# Sequence changes in a nanobody directed at acyl carrier protein

The target is a bacterial acyl carrier protein: METEEILRELDTIFRDILKNENIALTPATTAKDVEGWDSLTNMRLITAIEKHYNIRFGLREILKFKHVGDLCASIQAKKK

The starting nanobody, numbered sequentially along its chain, is: QVQLVESGGGLVQPGGSLRLSCAASGRLSDNDILNWVRQPPGKGLEWVSGINGGNGFVVYADSVEGRFTIIRDNDKKMVYLQMTSLKTEDTAVYYCAKDDVSDSPDSEPFESEGQGTQVTVSS

Every structure and outcome described here is computed, and none comes from measurement.

Round 1. Against the target, the Val58→Lys + Asp103→Ser form of the binder is predicted to perform on a par with the starting design, which remains the incumbent. Binder position 58, at the end of the second binding loop (CDR2), hydrogen-bonds to target Ser39 through its backbone, so lysine can make the bond just as valine does. In the third loop (CDR3), Asp103 has no stable partner, and the serine replacing it only grazes target Lys64.

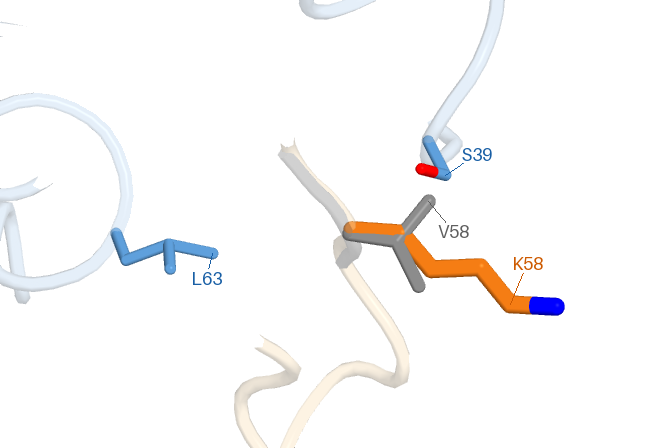
Val58→Lys is shown near target Ser39 and Leu63, with the old side chain in gray, the new one in orange and target residues in blue. Here and below, any dashes link polar atoms that lie close in one sampled model; some don't hold up in repeat predictions, and the text doesn't count them.

Round 2. The binder carrying Val58→Ile + Glu108→Asp matches the incumbent in predicted binding and is not carried forward. Ile58 preserves the backbone bond to target Ser39. In CDR3, Glu108 makes only marginal contact with target Arg60, whereas Asp108 forms a backbone hydrogen bond to it, with no evident net benefit.

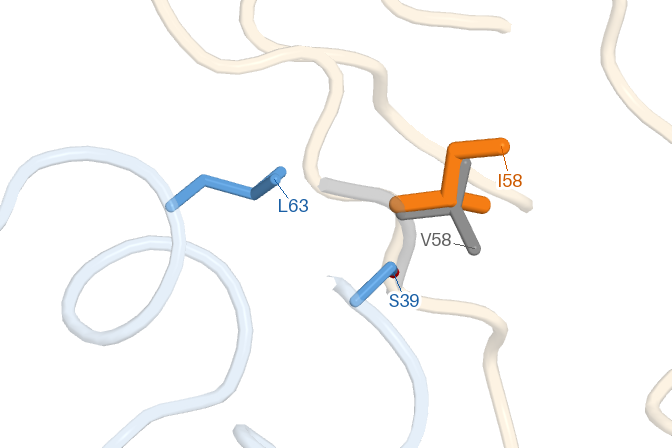
Val58→Ile is shown with target Ser39 and Leu63.

Round 3. If we introduce Ile51→Phe + Phe57→Met + Glu108→Arg + Phe110→His, we see much looser predicted binding. Phe57, in CDR2, lies against target Ala31, Trp37, Asp38, Ser39 and Asn42, and methionine covers this patch without reaching Ala31. Binder position 51 skims target Leu63 in both forms. In CDR3, His110 loses the phenylalanine's packing against target Arg60, and Arg108 also disengages, perhaps through repulsion of like charges. New hydrogen bonds from binder Gly54 and Asn55 to target Lys32 and Phe65, respectively, do not compensate. The lost aromatic packing is a plausible cause, although no change is isolated.

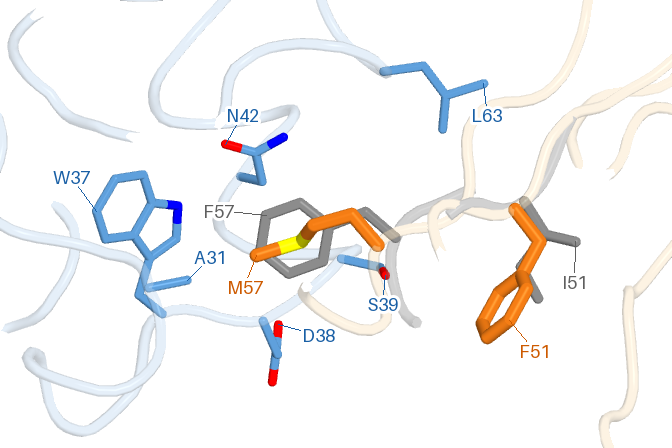
Phe57→Met + Ile51→Phe is shown with target Ala31, Trp37, Asp38, Ser39, Asn42 and Leu63.

Round 4. The Ile33→Phe + Phe57→Leu + Ser107→Trp form is predicted to perform far worse than the incumbent. Before the changes, Ile33 in the first loop (CDR1) rests against target Leu63 and Lys64, Phe57 covers the patch around target Trp37, and Ser107 in CDR3 brushes target Arg60. The variant cannot be placed reliably on the target, so its contacts are unknown. Crowding at position 33 and loss of the flat ring at 57 are possible explanations.

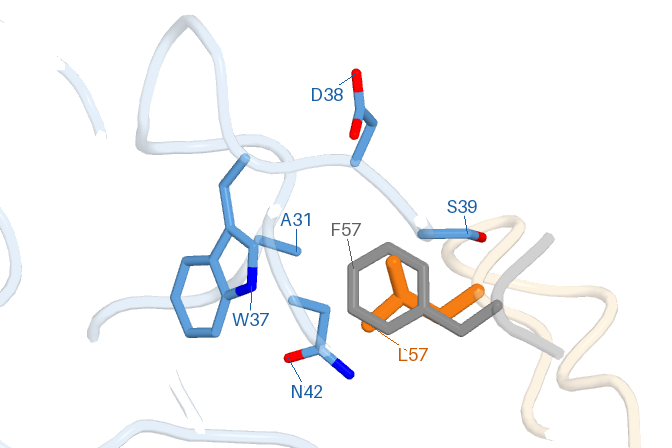
Phe57→Leu is shown with target Ala31, Trp37, Asp38, Ser39 and Asn42.

Round 5. The binder carrying Ile33→Gln + Asn52→Phe + Phe57→Arg greatly underperforms the incumbent in modelled binding. Again, no trustworthy arrangement of the complex emerges. The changes put polar or charged groups where Ile33 and Phe57 provide nonpolar packing, and remove the amide through which Asn52, in CDR2, bonds to the backbone of target Leu63. Any of these could unsettle the interface.

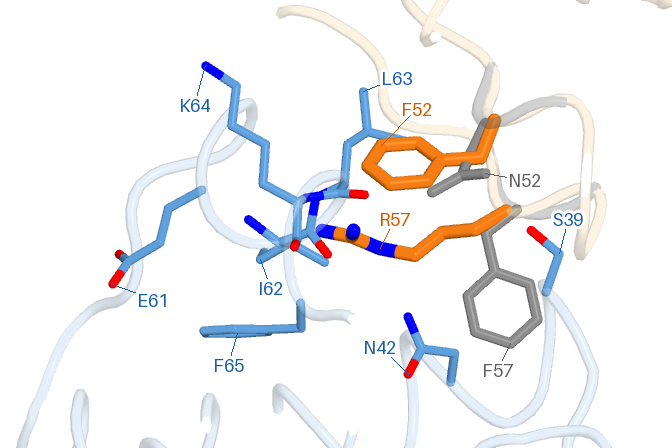
Phe57→Arg + Asn52→Phe is overlaid on the earlier design's pose, beside target Ser39, Asn42 and Glu61 through Phe65.

Round 6. If we introduce Asp100→Ser + Asp103→Ser + Glu108→Asp + Pro109→Glu, we see tighter predicted binding, and this variant becomes the incumbent. Neither original aspartate engages the target consistently. Now Ser103 hydrogen-bonds to target Lys64 through both backbone and side chain, Ser100 lightly contacts that lysine, and binder Val101 settles against it. The faint contact with target Arg60 passes from position 108 to 109. A closer fit of CDR3 around Lys64 probably explains the gain. Since Ser103 forms no such bonds in round 1, it appears to need the accompanying changes.

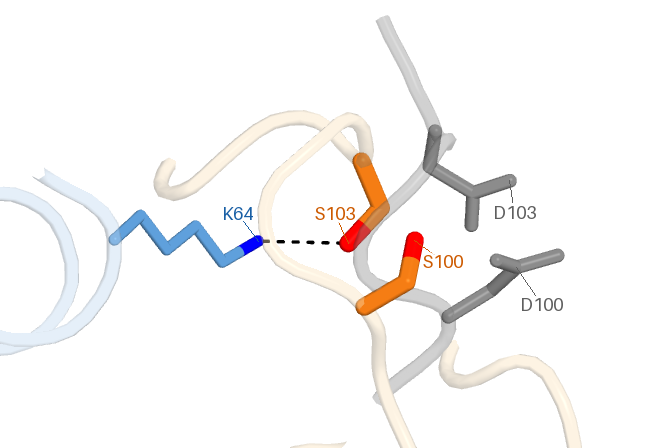
Asp103→Ser + Asp100→Ser is shown with target Lys64.

Round 7. Against the target, the Phe57→Ile + Asp108→Glu form is computed to perform far worse than the incumbent. Of the patch that phenylalanine covers, Ile57 retains only target Asn42, and a new backbone bond from binder Gly56 to target Ser39 does not make up the difference. Glu108 merely brushes target Arg60. Because the reverse exchange at 108 accompanies a neutral result in round 2, the likelier cause is that a short, branched side chain cannot span the surface the ring does.

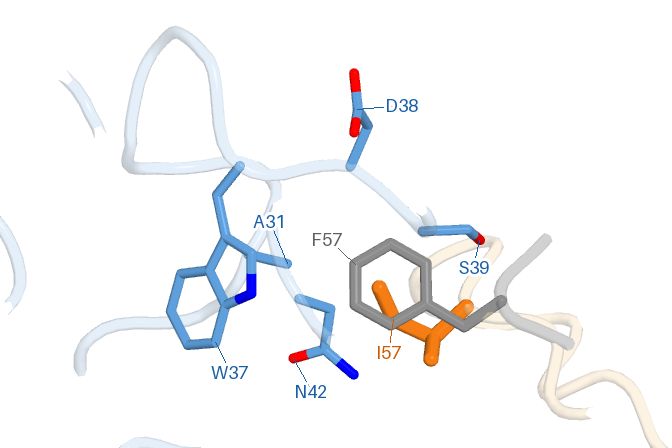
Phe57→Ile is shown with target Ala31, Trp37, Asp38, Ser39 and Asn42.

Round 8. The binder carrying Val58→Phe + Glu109→Asp underperforms the incumbent in predicted binding. Phe58 keeps the backbone bond to target Ser39 and adds packing against it, while either acid at 109 only grazes target Arg60. Elsewhere, binder Val101 loses its contact with target Lys64. That loss may contribute, or the ring may be awkward to accommodate at 58; the two changes cannot be separated here.

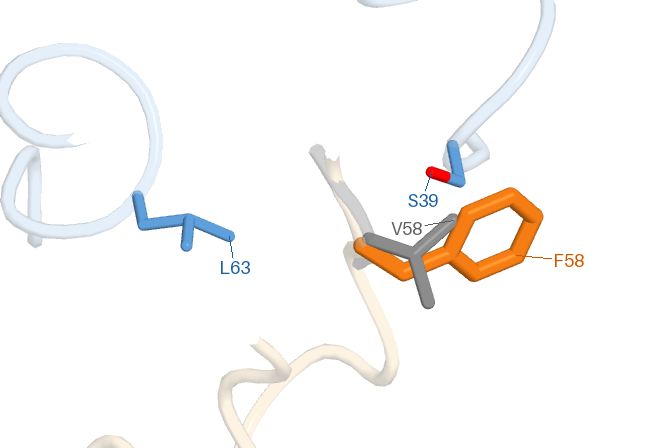
Val58→Phe is shown with target Ser39 and Leu63.

Round 9. If we introduce Val58→Lys + Ser102→Asp + Glu111→Asp, the expected binding is tighter, and all three changes pass into the new incumbent. Ser102 has no lasting target contact, but Asp102 forms a salt bridge with target Lys66, a loop residue. Lys58 keeps the backbone bond to target Ser39, and binder position 111 remains unengaged. With Lys58 already seen in a neutral variant in round 1, the new charge pair is the most plausible source of the gain.

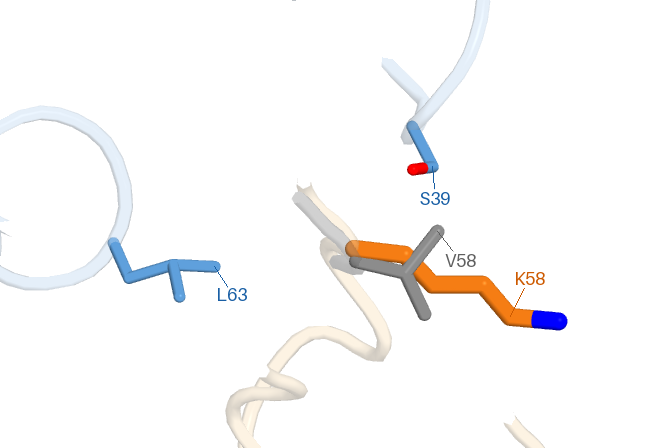
Val58→Lys is shown with target Ser39 and Leu63.

Round 10. The Ile33→Val + Phe57→Ile + Lys58→Ile + Ser104→Asp form is predicted to perform far worse than the incumbent. The shorter Val33 reaches target Leu63 but no longer Lys64, and Ile57 again holds only target Asn42. Ile58 keeps its bond to target Ser39, while Asp104 trades the serine's backbone bond to target Lys64 for a glancing contact. Binder Gly54 and Gly56 gain backbone bonds to target Lys32 and Ser39, respectively. The resemblance to round 7 suggests that losing the Phe57 ring is a major cost.

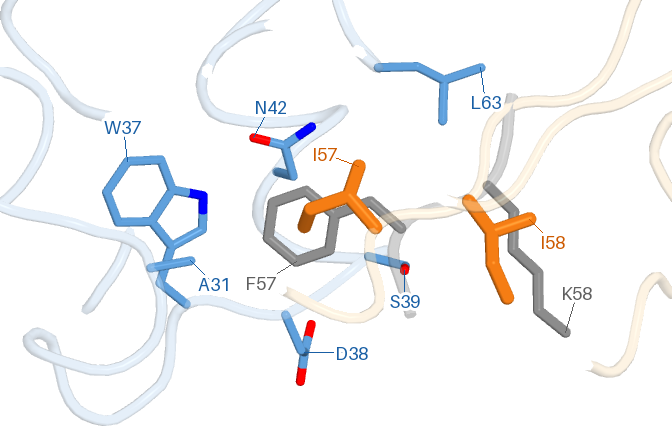
Phe57→Ile + Lys58→Ile is shown with target Ala31, Trp37, Asp38, Ser39, Asn42 and Leu63.

Round 11. The binder carrying Ile33→Tyr + Asn52→Val + Phe57→Met falls far below the incumbent in computed binding. Its position on the target is too uncertain for contacts to be assigned. Tyrosine may be too large for the isoleucine's place against target Leu63 and Lys64, valine cannot supply the asparagine's side-chain hydrogen bond, and methionine lacks a flat face for the patch around target Trp37.

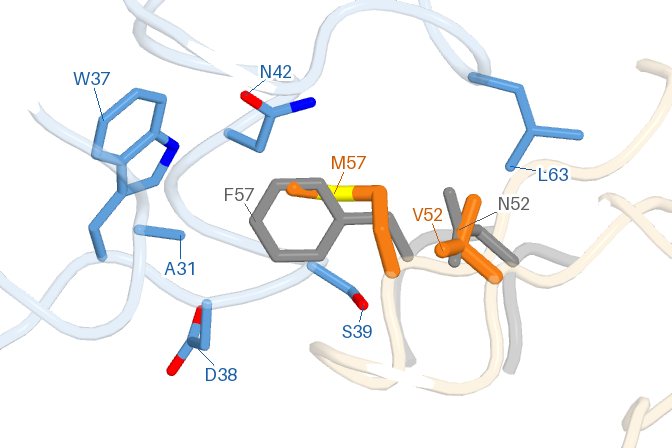
Phe57→Met + Asn52→Val is shown with target Ala31, Trp37, Asp38, Ser39, Asn42 and Leu63.

Round 12. If we introduce Lys58→Ile + Ser104→Asp + Glu109→Asp, predicted binding holds steady, and the incumbent stays. The backbone bond from position 58 to target Ser39 persists, as does the light contact between position 109 and target Arg60. Asp104 gives up the serine's backbone bond to target Lys64, which suggests that this bond is dispensable.

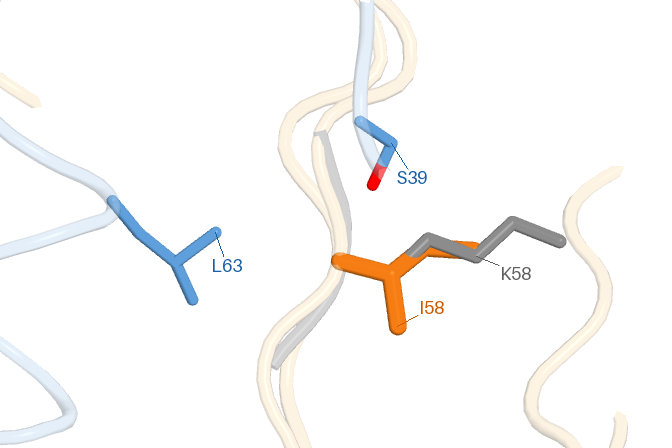
Lys58→Ile is shown with target Ser39 and Leu63.

Round 13. Against the target, the Ile33→Asn + Lys58→Leu + Ser100→Gly form is modelled as performing far worse than the incumbent. Asn33 still lies against target Leu63 and now bonds to its backbone, but leaves Lys64. Leu58 keeps the bond to target Ser39, and Gly100 loses the serine's slight contact with target Lys64. Unchanged binder residues also shift: Asn52 loses its bond to target Leu63, Val59 its contact with target Ile62, and Asp99 its salt bridge to target Lys64. New contacts from binder Asp99, Pro105 and Ser107 to target Lys64 and Phe65 do not compensate. A polar residue at 33, or a flexible glycine at 100, may disturb the surrounding network.

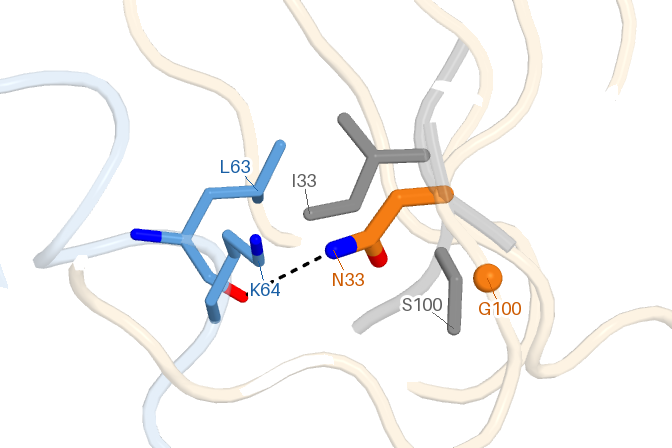
Ile33→Asn + Ser100→Gly is shown with target Leu63 and Lys64.

Round 14. The binder carrying Gly53→Leu + Ser104→Asp outperforms the incumbent in predicted binding and replaces it. Position 53, in CDR2, has no persistent target contact in either form. Asp104 again forfeits the backbone bond to target Lys64, and binder Val101 also leaves that lysine. The contacts do not explain the improvement.

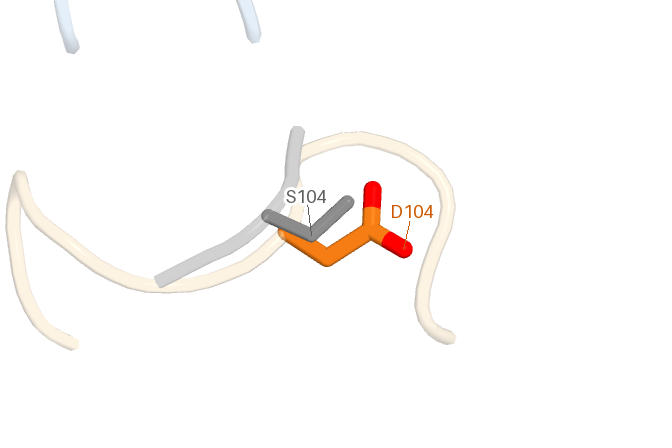
Ser104→Asp is shown, with no target residue near enough to be drawn.

Round 15. If we introduce Asn52→Ile + Ser100→Tyr, we see looser predicted binding. Ile52 rests against target Leu63 but cannot reproduce the asparagine's hydrogen bond. Ser100 has a backbone bond to target Lys64 in this incumbent, whereas Tyr100 scarcely meets that residue. Binder Ser103 also loses its backbone bond to the lysine, although Val101 regains contact with it. Added nonpolar contact seems a poor exchange for these hydrogen bonds.

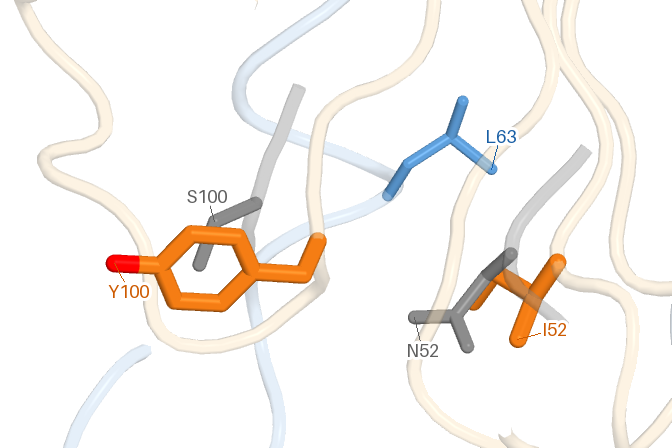
Asn52→Ile + Ser100→Tyr is shown with target Leu63.

Round 16. The Val101→Tyr + Asp104→Thr + Ser107→Thr form is predicted to perform far worse than the incumbent. Where Val101 lies against target Lys66, Tyr101 spans Lys64 and Lys66 and bonds to the latter's backbone. Thr104 gains a backbone bond to target Lys64, and Thr107 retains the serine's bond to target Arg60. Binder Asp99 and Glu109 add contacts with these two residues, respectively. However, the salt bridge between binder Asp102 and target Lys66 disappears. The tyrosine may displace it, and its loss may outweigh the additions.

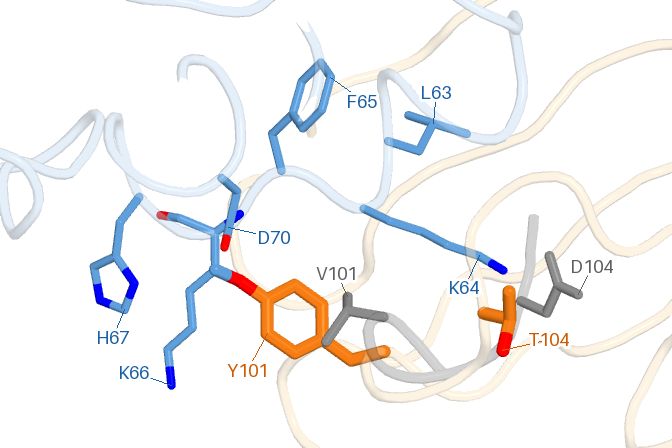
Val101→Tyr + Asp104→Thr is shown with target Leu63 through His67 and Asp70.

The best design overall is that of round 14, which accumulates the changes of rounds 6, 9 and 14 and is predicted to bind far better than the starting nanobody, with a confidently modelled interface.

Its sequence is: QVQLVESGGGLVQPGGSLRLSCAASGRLSDNDILNWVRQPPGKGLEWVSGINLGNGFKVYADSVEGRFTIIRDNDKKMVYLQMTSLKTEDTAVYYCAKDSVDSDPDSDEFDSEGQGTQVTVSS

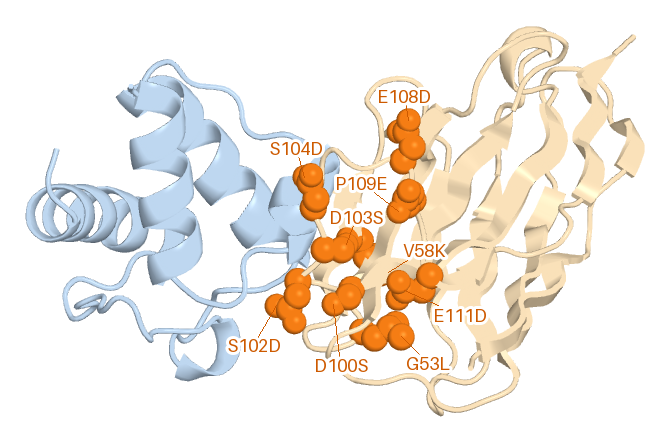
The final complex is shown with the target in pale blue, the binder in pale orange and the side chains that differ from the start as orange spheres.

The predictions favor a binder that retains its nonpolar contacts: Phe57 across target Ala31, Trp37, Asp38, Ser39 and Asn42, and Ile33, Trp47, Val59 and Phe110 along the target helix from Leu59 to Lys64. Binder Asn52 adds an amide hydrogen bond to the backbone of target Leu63. In CDR3 they favor acidic and small polar residues facing the target's basic side chains. Binder Asp99 pairs with target Arg60 and Lys64, and Asp102 with target Lys66, while Ser100 and Ser103 hydrogen-bond to target Lys64 and Ser107 to target Arg60. The binder's compact Val101 and Pro105 provide packing alongside them. Position 58 acts through its backbone and tolerates valine, isoleucine or lysine, and Leu53 with Asp104 is favored for reasons the contacts leave open.

The predictions disfavor every tested variant that replaces binder Ile33, Asn52 or Phe57, although each also carries other changes. With the same caveat, they argue against aromatic bulk at binder positions 58, 100 and 101, and against gaining contacts at the expense of the salt bridges to target Lys64 and Lys66.